# Changing a minibinder against a DUF2019 domain-containing protein

The target, a DUF2019 domain-containing protein from Bacteroidota: MDKLITDYIELATNHVELLFDGDSKKANKIHKKLMDIVLKIRKDKSLHGLYFDLLENKIITVRMWTAVEFSNTFEEKALRKLIEIEKLDSILSLTAYSLIDSIKKGMIKKVNWIDE

The starting design, a minibinder of 94 residues: SLVEKRLRLAREQLERKAEKDGGEVIEVTVDDDGARILVLVDDDDDDYDFAYVRPDEDDDGTGDFVFPPEMLSYLDDDEAEEIRDLIEEAVERR

Backbone model:
């Protein structure tokens, strides 16, 4: 598996662990690193299929942050994944609600994964 | 209301963070938009944990809700900047 994809999964896993520990400063720092990895993945079309497959990953934050990246290109699928996460009644349920609400209101950046 | 429920849940999460990491949770209403902002203020850090709510006119649960700060990375640039400006104003008012 490509290093960028593996790094993304590891960072998102670390992110959720830091949230459970209540260490929001480190969690925010880890999330900023996630965003840097996403930019690199976007520039490499050969990785887009592997990144899309992360919508089905076993780690909640991998699914959640990947779903929001596809909110413009695959809005219906992204919303379905976020709704599944919201229903889990976890510490991430409120975040999933906020993402769903923002996607429906057109507040999320228009990122297109198909025609880059 | 659903807005008040979500604010209560966000406040609970922010207050747990304050117990572990220090800081104080404040709530400010910004009159221009009627926005309500919960901010965890920590004098050691320029990055703020926050929840932002802008209720619609009917307050029926259709207002804007932005939580947690990671959301700012995904919002349209104009929306993110507006929220950052409101957070800075809220911190200044305390």
């Amino acid at each position: 598996m490509d290093k960028l994809i593996t790094d993304y999964i590891e960072l998102a896993t670390n992110h959720v662990e830091l949230l459970f520990d209540g260490d929001s400063k480190k969690a925010n720092k880890i999330h900023k690193k996630l965003m840097d990895i996403v930019l690199k993945i976007r520039k490499d079309k050969s990785l887009h299929g592997l990144y899309f497959d992360l919508l089905e990953n076993k780690i909640i934050t991998v699914r959640m942050w990947t779903a929001v990246e596809f909110s413009n290109t695959f809005e219906e699928k992204a919303l379905r994944k976020l709704i599944e996460i919201e229903k889990l009644d976890s510490i991430l349920s409120l975040t999933a609600y906020s993402l769903i609400d923002s996607i429906k209101k057109g507040m999320i950046k228009k990122v297109n994964w198909i025609d880059e | 209301s659903l807005v008040e429920k979500r604010l209560r849940l966000a406040r609970e999460q922010l207050e747990r963070k304050a117990e572990k990491d220090g800081g104080e949770v404040i709530e400010v209403t910004v009159d221009d938009d009627g926005a309500r902002i919960l901010v965890l203020v920590d004098d050691d850090d320029d990055d703020y944990d926050f929840a932002y709510v802008r209720p619609d006119e009917d307050d029926d649960g259709t207002g804007d809700f932005v939580f947690p700060p990671e959301m700012l990375s995904y919002l349209d640039d104009d929306e993110a900047e507006e929220i950052r400006d409101l957070i800075e104003e809220a911190v200044e008012r305390r």

The site is mostly helical. The target's Leu94, Tyr97 and Ser98 meet the binder's fourth strand, while the target's His31, Met35, Trp65 and Val68 receive the binder's second helix. Along the edges lie the target's loop around Met107 and its polar stretch from Asp21 to Lys25.

Every structure and outcome here is computed, and none has been confirmed by experiment. Each step starts from the best design so far, called the incumbent.

1. The binder's Arg6, in the first helix, rests against the target's Leu94 and Tyr97 and hydrogen-bonds to the latter, while its Glu79, in the third helix, grazes the target's Met107. What does R6Y/E79D do to predicted affinity? It lowers it sharply. The tyrosine keeps both neighbours but loses the hydrogen bond, the aspartate settles against Met107, and a binder loop loses its backbone bonds to the target's Lys105. Those lost bonds may matter, but neither change can be blamed alone.

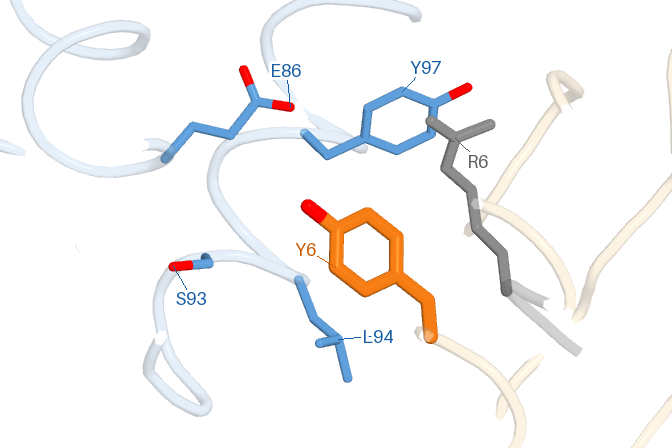
R6Y beside the target's Leu94 and Tyr97, with the old side chain in gray, the new one in orange and target residues in blue. The close-ups each come from a single predicted structure, whose polar contacts are dashed; some don't hold up in repeat predictions, and the text doesn't count them.

2. The binder's Val66, on the fourth strand, only brushes the target's Ser98 and Met107. Can you tell me what V66A does to affinity? The prediction is a large drop. Alanine still brushes Ser98 but no longer reaches Met107. So small a loss hardly explains the result; perhaps valine, whose branched side chain favors strands, helps hold this segment in shape.

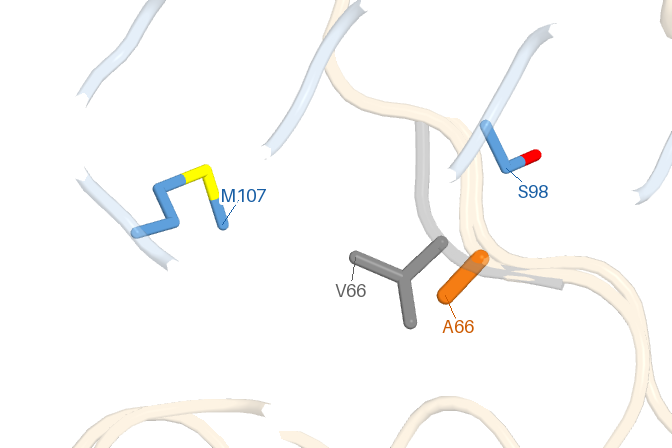
V66A with the target's Ser98 and Met107.

3. In the second helix, the binder's Glu70 hydrogen-bonds to the target's His15 and lies against its His31 and Trp65. Would E70R make the binder better? Probably not; it is predicted to be worse. Arginine touches all three rings, but its hydrogen bond goes to the target's Asn28. The likely lesson is that His15 prefers an acceptor, which glutamate supplies and arginine cannot.

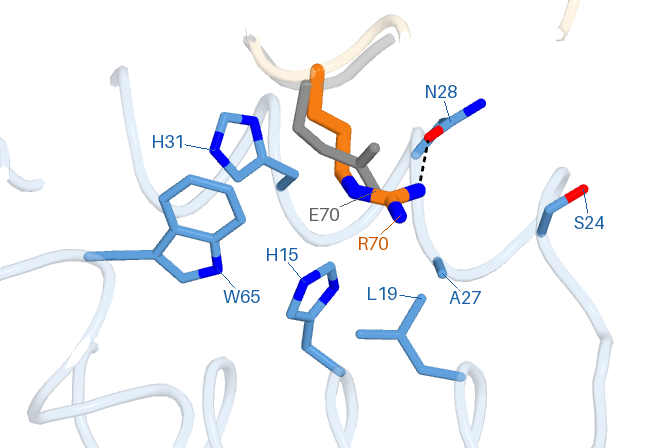
E70R among the target's His15, Asn28, His31 and Trp65.

4. The binder's Gln13, in the first helix, skims the target's Ile91 and Leu94. Its Tyr74, in the second, nestles among the target's His31, Met35, Trp65 and Val68, hydrogen-bonding to His31. Is Q13D/Y74F likely to hurt the interaction? Yes, the modelled interaction suffers badly. Aspartate contacts Ile91, and phenylalanine keeps the ring's packing but forfeits the bond to His31. The missing hydroxyl could be responsible, as could a charge placed beside a nonpolar residue.

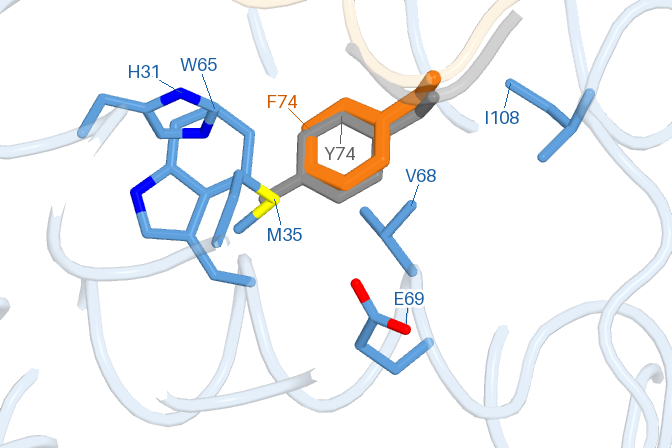
Y74F among the target's His31, Met35, Trp65 and Val68.

5. Just past the fourth strand, the binder's Phe67 leans on the target's Leu94 and bonds through its backbone to the target's Ser98. Is F67M bad news for binding? Yes, predicted binding weakens. Methionine preserves both contacts, so they do not explain the decline. A rigid ring may simply support this loop better than a flexible chain does.

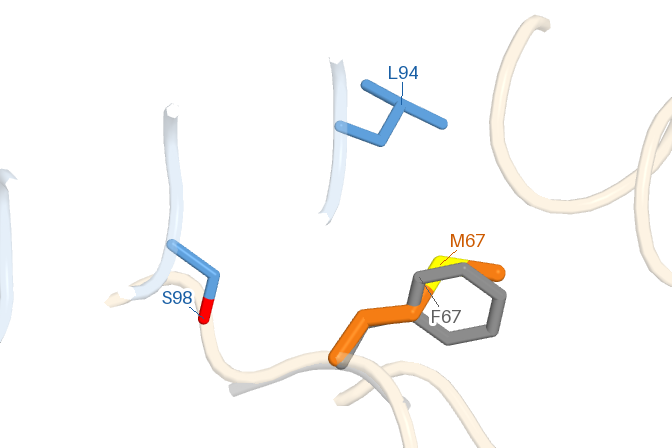
F67M beside the target's Leu94 and Ser98.

6. The binder's Arg6 lies on the target's Leu94 and Tyr97, and its Asp77, in the third helix, forms a salt bridge with the target's Lys109. What does R6F/D77Y do to affinity? The computed affinity falls steeply. The binder can no longer be placed reliably, so its new contacts are unknown. Phenylalanine cannot make arginine's hydrogen bond to Tyr97, nor tyrosine the salt bridge, and either loss might contribute.

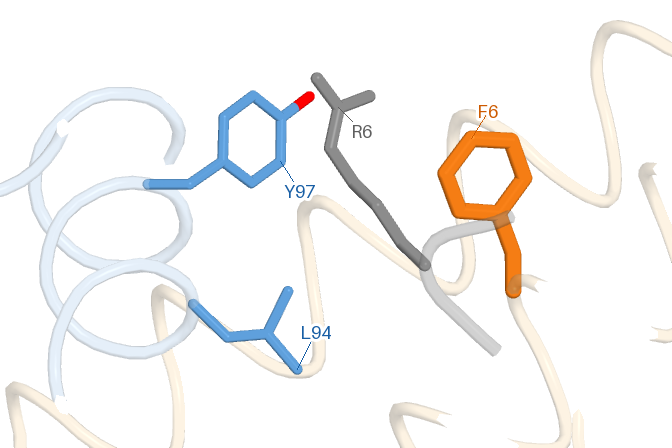
R6F, laid onto the incumbent's pose, with the target's Leu94 and Tyr97.

7. The binder's Leu75, in the loop after the second helix, sits against the target's Met107. Can you say what L75K does to affinity? It is predicted to lower it greatly. No trustworthy arrangement of the complex emerges. Leucine against methionine is a good hydrophobic match, and a lysine there would presumably have to shed water from its charge with little in return.

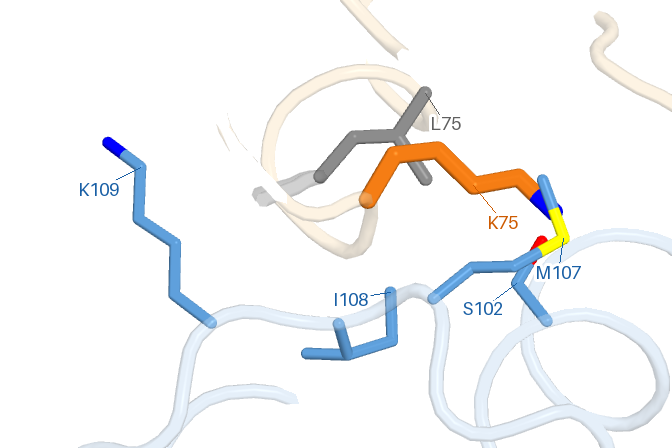
L75K, overlaid on the incumbent's pose, near the target's Met107, Ile108 and Lys109.

8. On the fourth strand, the binder's Phe65 covers the target's Leu94, Tyr97 and Ser98, and its backbone bonds to the target's Ser98 and Asp101. Would F65K improve the binder? Probably not; the prediction is far worse. Lysine keeps none of those contacts and ends up near the target's Lys105, another positive charge, while neighbouring binder residues find new partners. This suggests that the ring anchors the strand on a nonpolar patch.

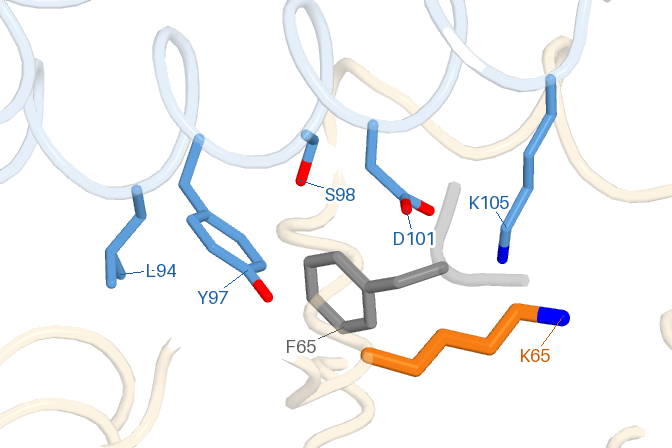
F65K with the target's Leu94, Tyr97, Ser98, Asp101 and Lys105.

9. In separate binder loops, Asp42 forms a salt bridge with the target's Lys25, and Asp76 pairs backbone to backbone with the target's Met107. Is D42R/D76E likely to hurt the interaction? No, it is predicted to help, and this design becomes the incumbent. Arginine trades the salt bridge for a hydrogen bond to the target's Ser24. Glutamate keeps the backbone pairing and also reaches the target's Ile108 and Lys109, while the binder's Glu79 closes on Met107. Fuller coverage of that loop is a plausible reason, though the credit cannot be divided between the changes.

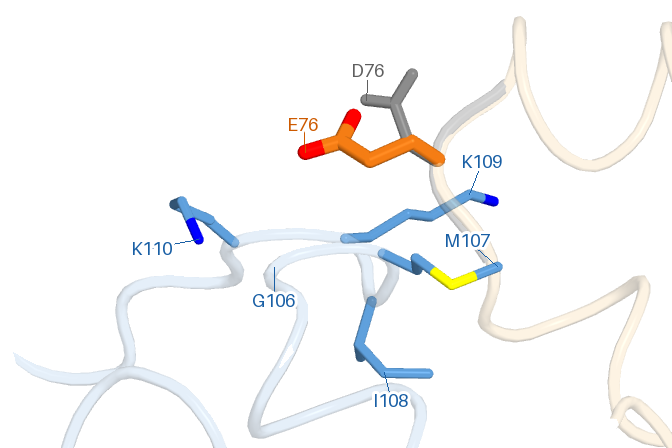
D76E along the target's Met107, Ile108 and Lys109.

10. The binder's Gly63, in the loop before the fourth strand, bonds through its backbone to the target's Lys105. Is G63S bad news for binding? Neither good nor bad: predicted binding is about the same, and the incumbent keeps its glycine. Serine makes the same bond, probably because a backbone contact asks little of a small side chain.

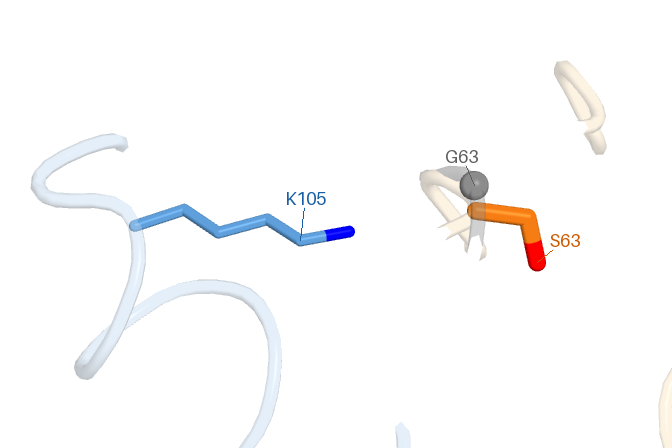
G63S beside the target's Lys105.

11. In the incumbent's first helix, Gln13 and Lys20 hydrogen-bond to the target's backbone at Ile91 and Asp21, respectively. What does Q13I/K20N do to the expected affinity? It lowers it. Asparagine retains its bond, whereas isoleucine cannot make one and only grazes the target's Leu94. The cost may come from that lost bond or from removing a positive charge near an acidic stretch of the target.

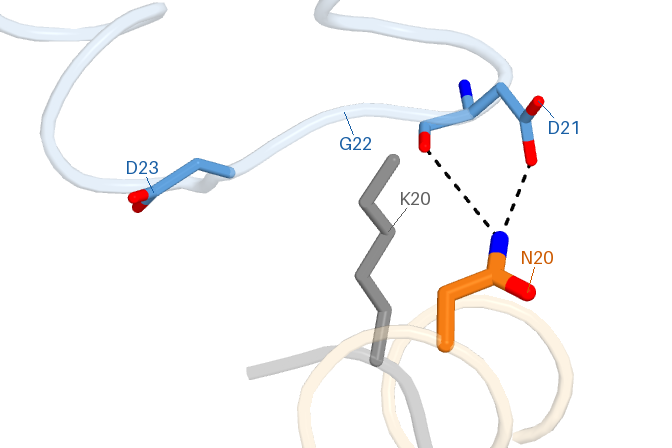
K20N near the target's Asp21, Gly22 and Asp23.

12. The binder's own Asp21, also in the first helix, sits near the like charge of the target's Asp23 and bonds to the backbone of the target's Ser24. Can you tell me what D21I does to affinity? It lowers the predicted affinity severely, leaving the binder's placement uncertain. Isoleucine removes the repulsion but cannot accept a hydrogen bond with its side chain. The polar contact may be worth more than the repulsion costs.

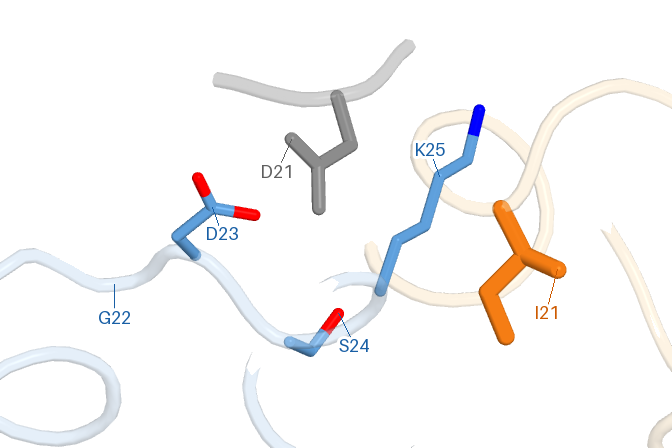
D21I, set onto the incumbent's pose, by the target's Asp23, Ser24 and Lys25.

13. The binder's Phe65 lies across the target's Leu94 and Tyr97, and its Tyr74 against the target's His31, Met35, Trp65 and Val68. Would F65Q/Y74D make a better binder? Probably not; it is modelled as much worse. There is no dependable structure to inspect. Both changes put smaller polar groups on largely nonpolar surfaces, which probably sacrifices packing, although their separate costs are unknown.

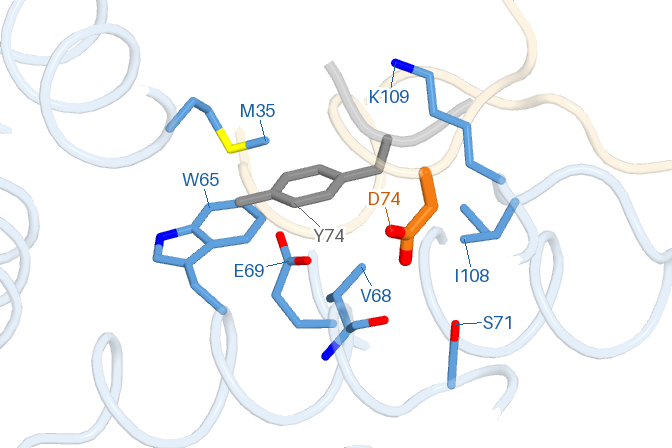
Y74D, placed on the incumbent's pose, with the target's Met35, Trp65, Val68 and Glu69.

14. The binder's Val66 still makes only glancing contact with the target's Ser98 and Met107. Is V66I likely to harm the interaction? No, the predicted interaction stays about the same, and valine is retained. Isoleucine adds a light touch on the target's Ser102. Since it is tolerated where alanine is not, this strand position seems to need a branched hydrophobic residue, with no reward for extra length.

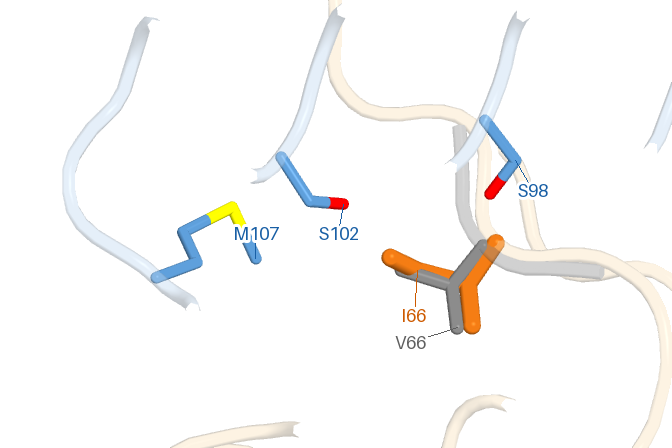
V66I with the target's Ser98, Ser102 and Met107.

15. At the start of the second helix, the binder's Pro69 just reaches the target's Asn28. Is P69R bad news for binding? No, the prediction is very good news, and the change joins D42R/D76E in a new incumbent. Arginine lies against Asn28, although it also approaches the target's positive Lys32. The binder's Asp47 gives up its salt bridge to Lys32 and rests on the target's Lys25. Better packing or a backbone freed from proline may help, but the contacts alone do not account for so large a gain.

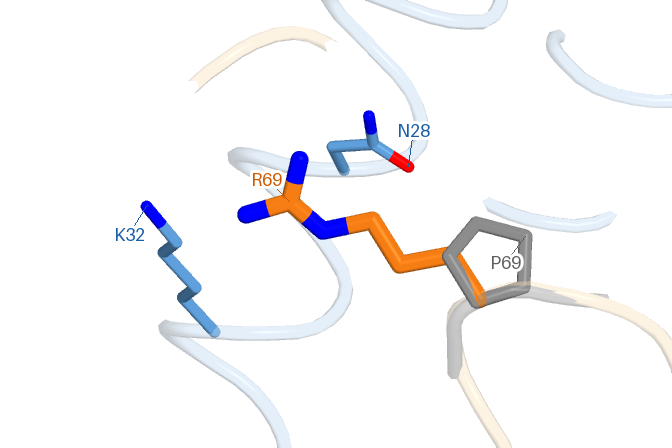
P69R beside the target's Asn28 and Lys32.

16. The binder's loop residue Pro68 rests on the target's Thr95, and its Glu76 runs along the target's Met107, Ile108 and Lys109. What does P68K/E76Q do to predicted affinity? It lowers it a great deal, so the incumbent stands. Lysine still touches Thr95. Glutamine gains hydrogen bonds to the target's backbone at Gly106 and Ile108 but stops packing against Ile108 and Lys109. Losing proline's rigidity, or a negative charge near the target's lysines, could outweigh the new bonds.

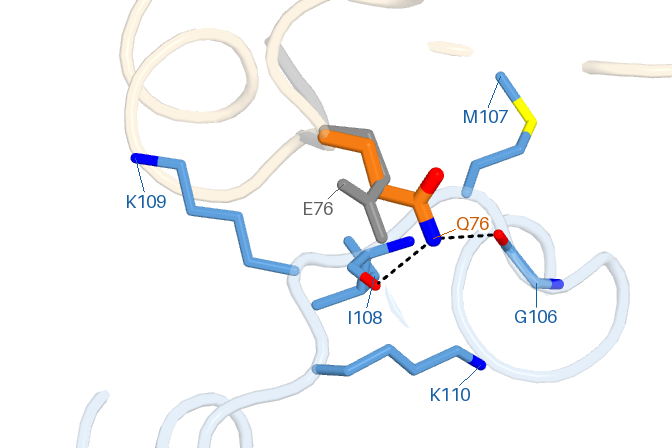
E76Q along the target's Gly106, Met107, Ile108 and Lys109.

The best design is the incumbent from step 15, carrying D42R/P69R/D76E. It is predicted to bind far better than the start, and its interface is modelled with confidence.

Its sequence: SLVEKRLRLAREQLERKAEKDGGEVIEVTVDDDGARILVLVRDDDDDYDFAYVRPDEDDDGTGDFVFPREMLSYLEDDEAEEIRDLIEEAVERR

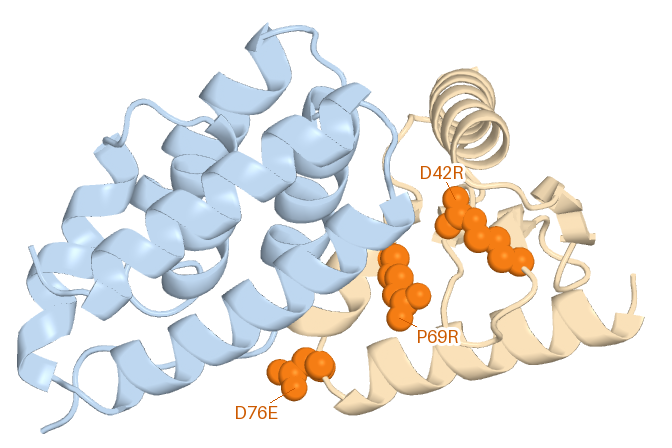
The whole final complex, with the target in pale blue, the binder in pale orange and the side chains of D42R/P69R/D76E as orange spheres.

What, then, does this target want? The predictions favor a hydrophobic core of contacts: the binder's Phe65 and Phe67 on the target helix bearing Leu94, a branched valine or isoleucine between them, and the binder's Leu75 on the target's Met107. In the binder's second helix they favor Glu70 as a hydrogen-bond partner for the target's His15. They also appear to favor the binder's Tyr74 by the target's His31 and Trp65, though that evidence comes from paired changes.

Around this core, the predictions favor arginine at binder position 69, aspartate at 21, and Arg42 together with Glu76, while position 63 accepts glycine or serine. The binder's Arg6, Gln13 and Pro68 seem worth keeping, again on paired evidence alone. The predictions argue against putting charges on the hydrophobic contacts, trimming position 66 to alanine, or giving up a hydrogen bond merely to remove a nearby like charge.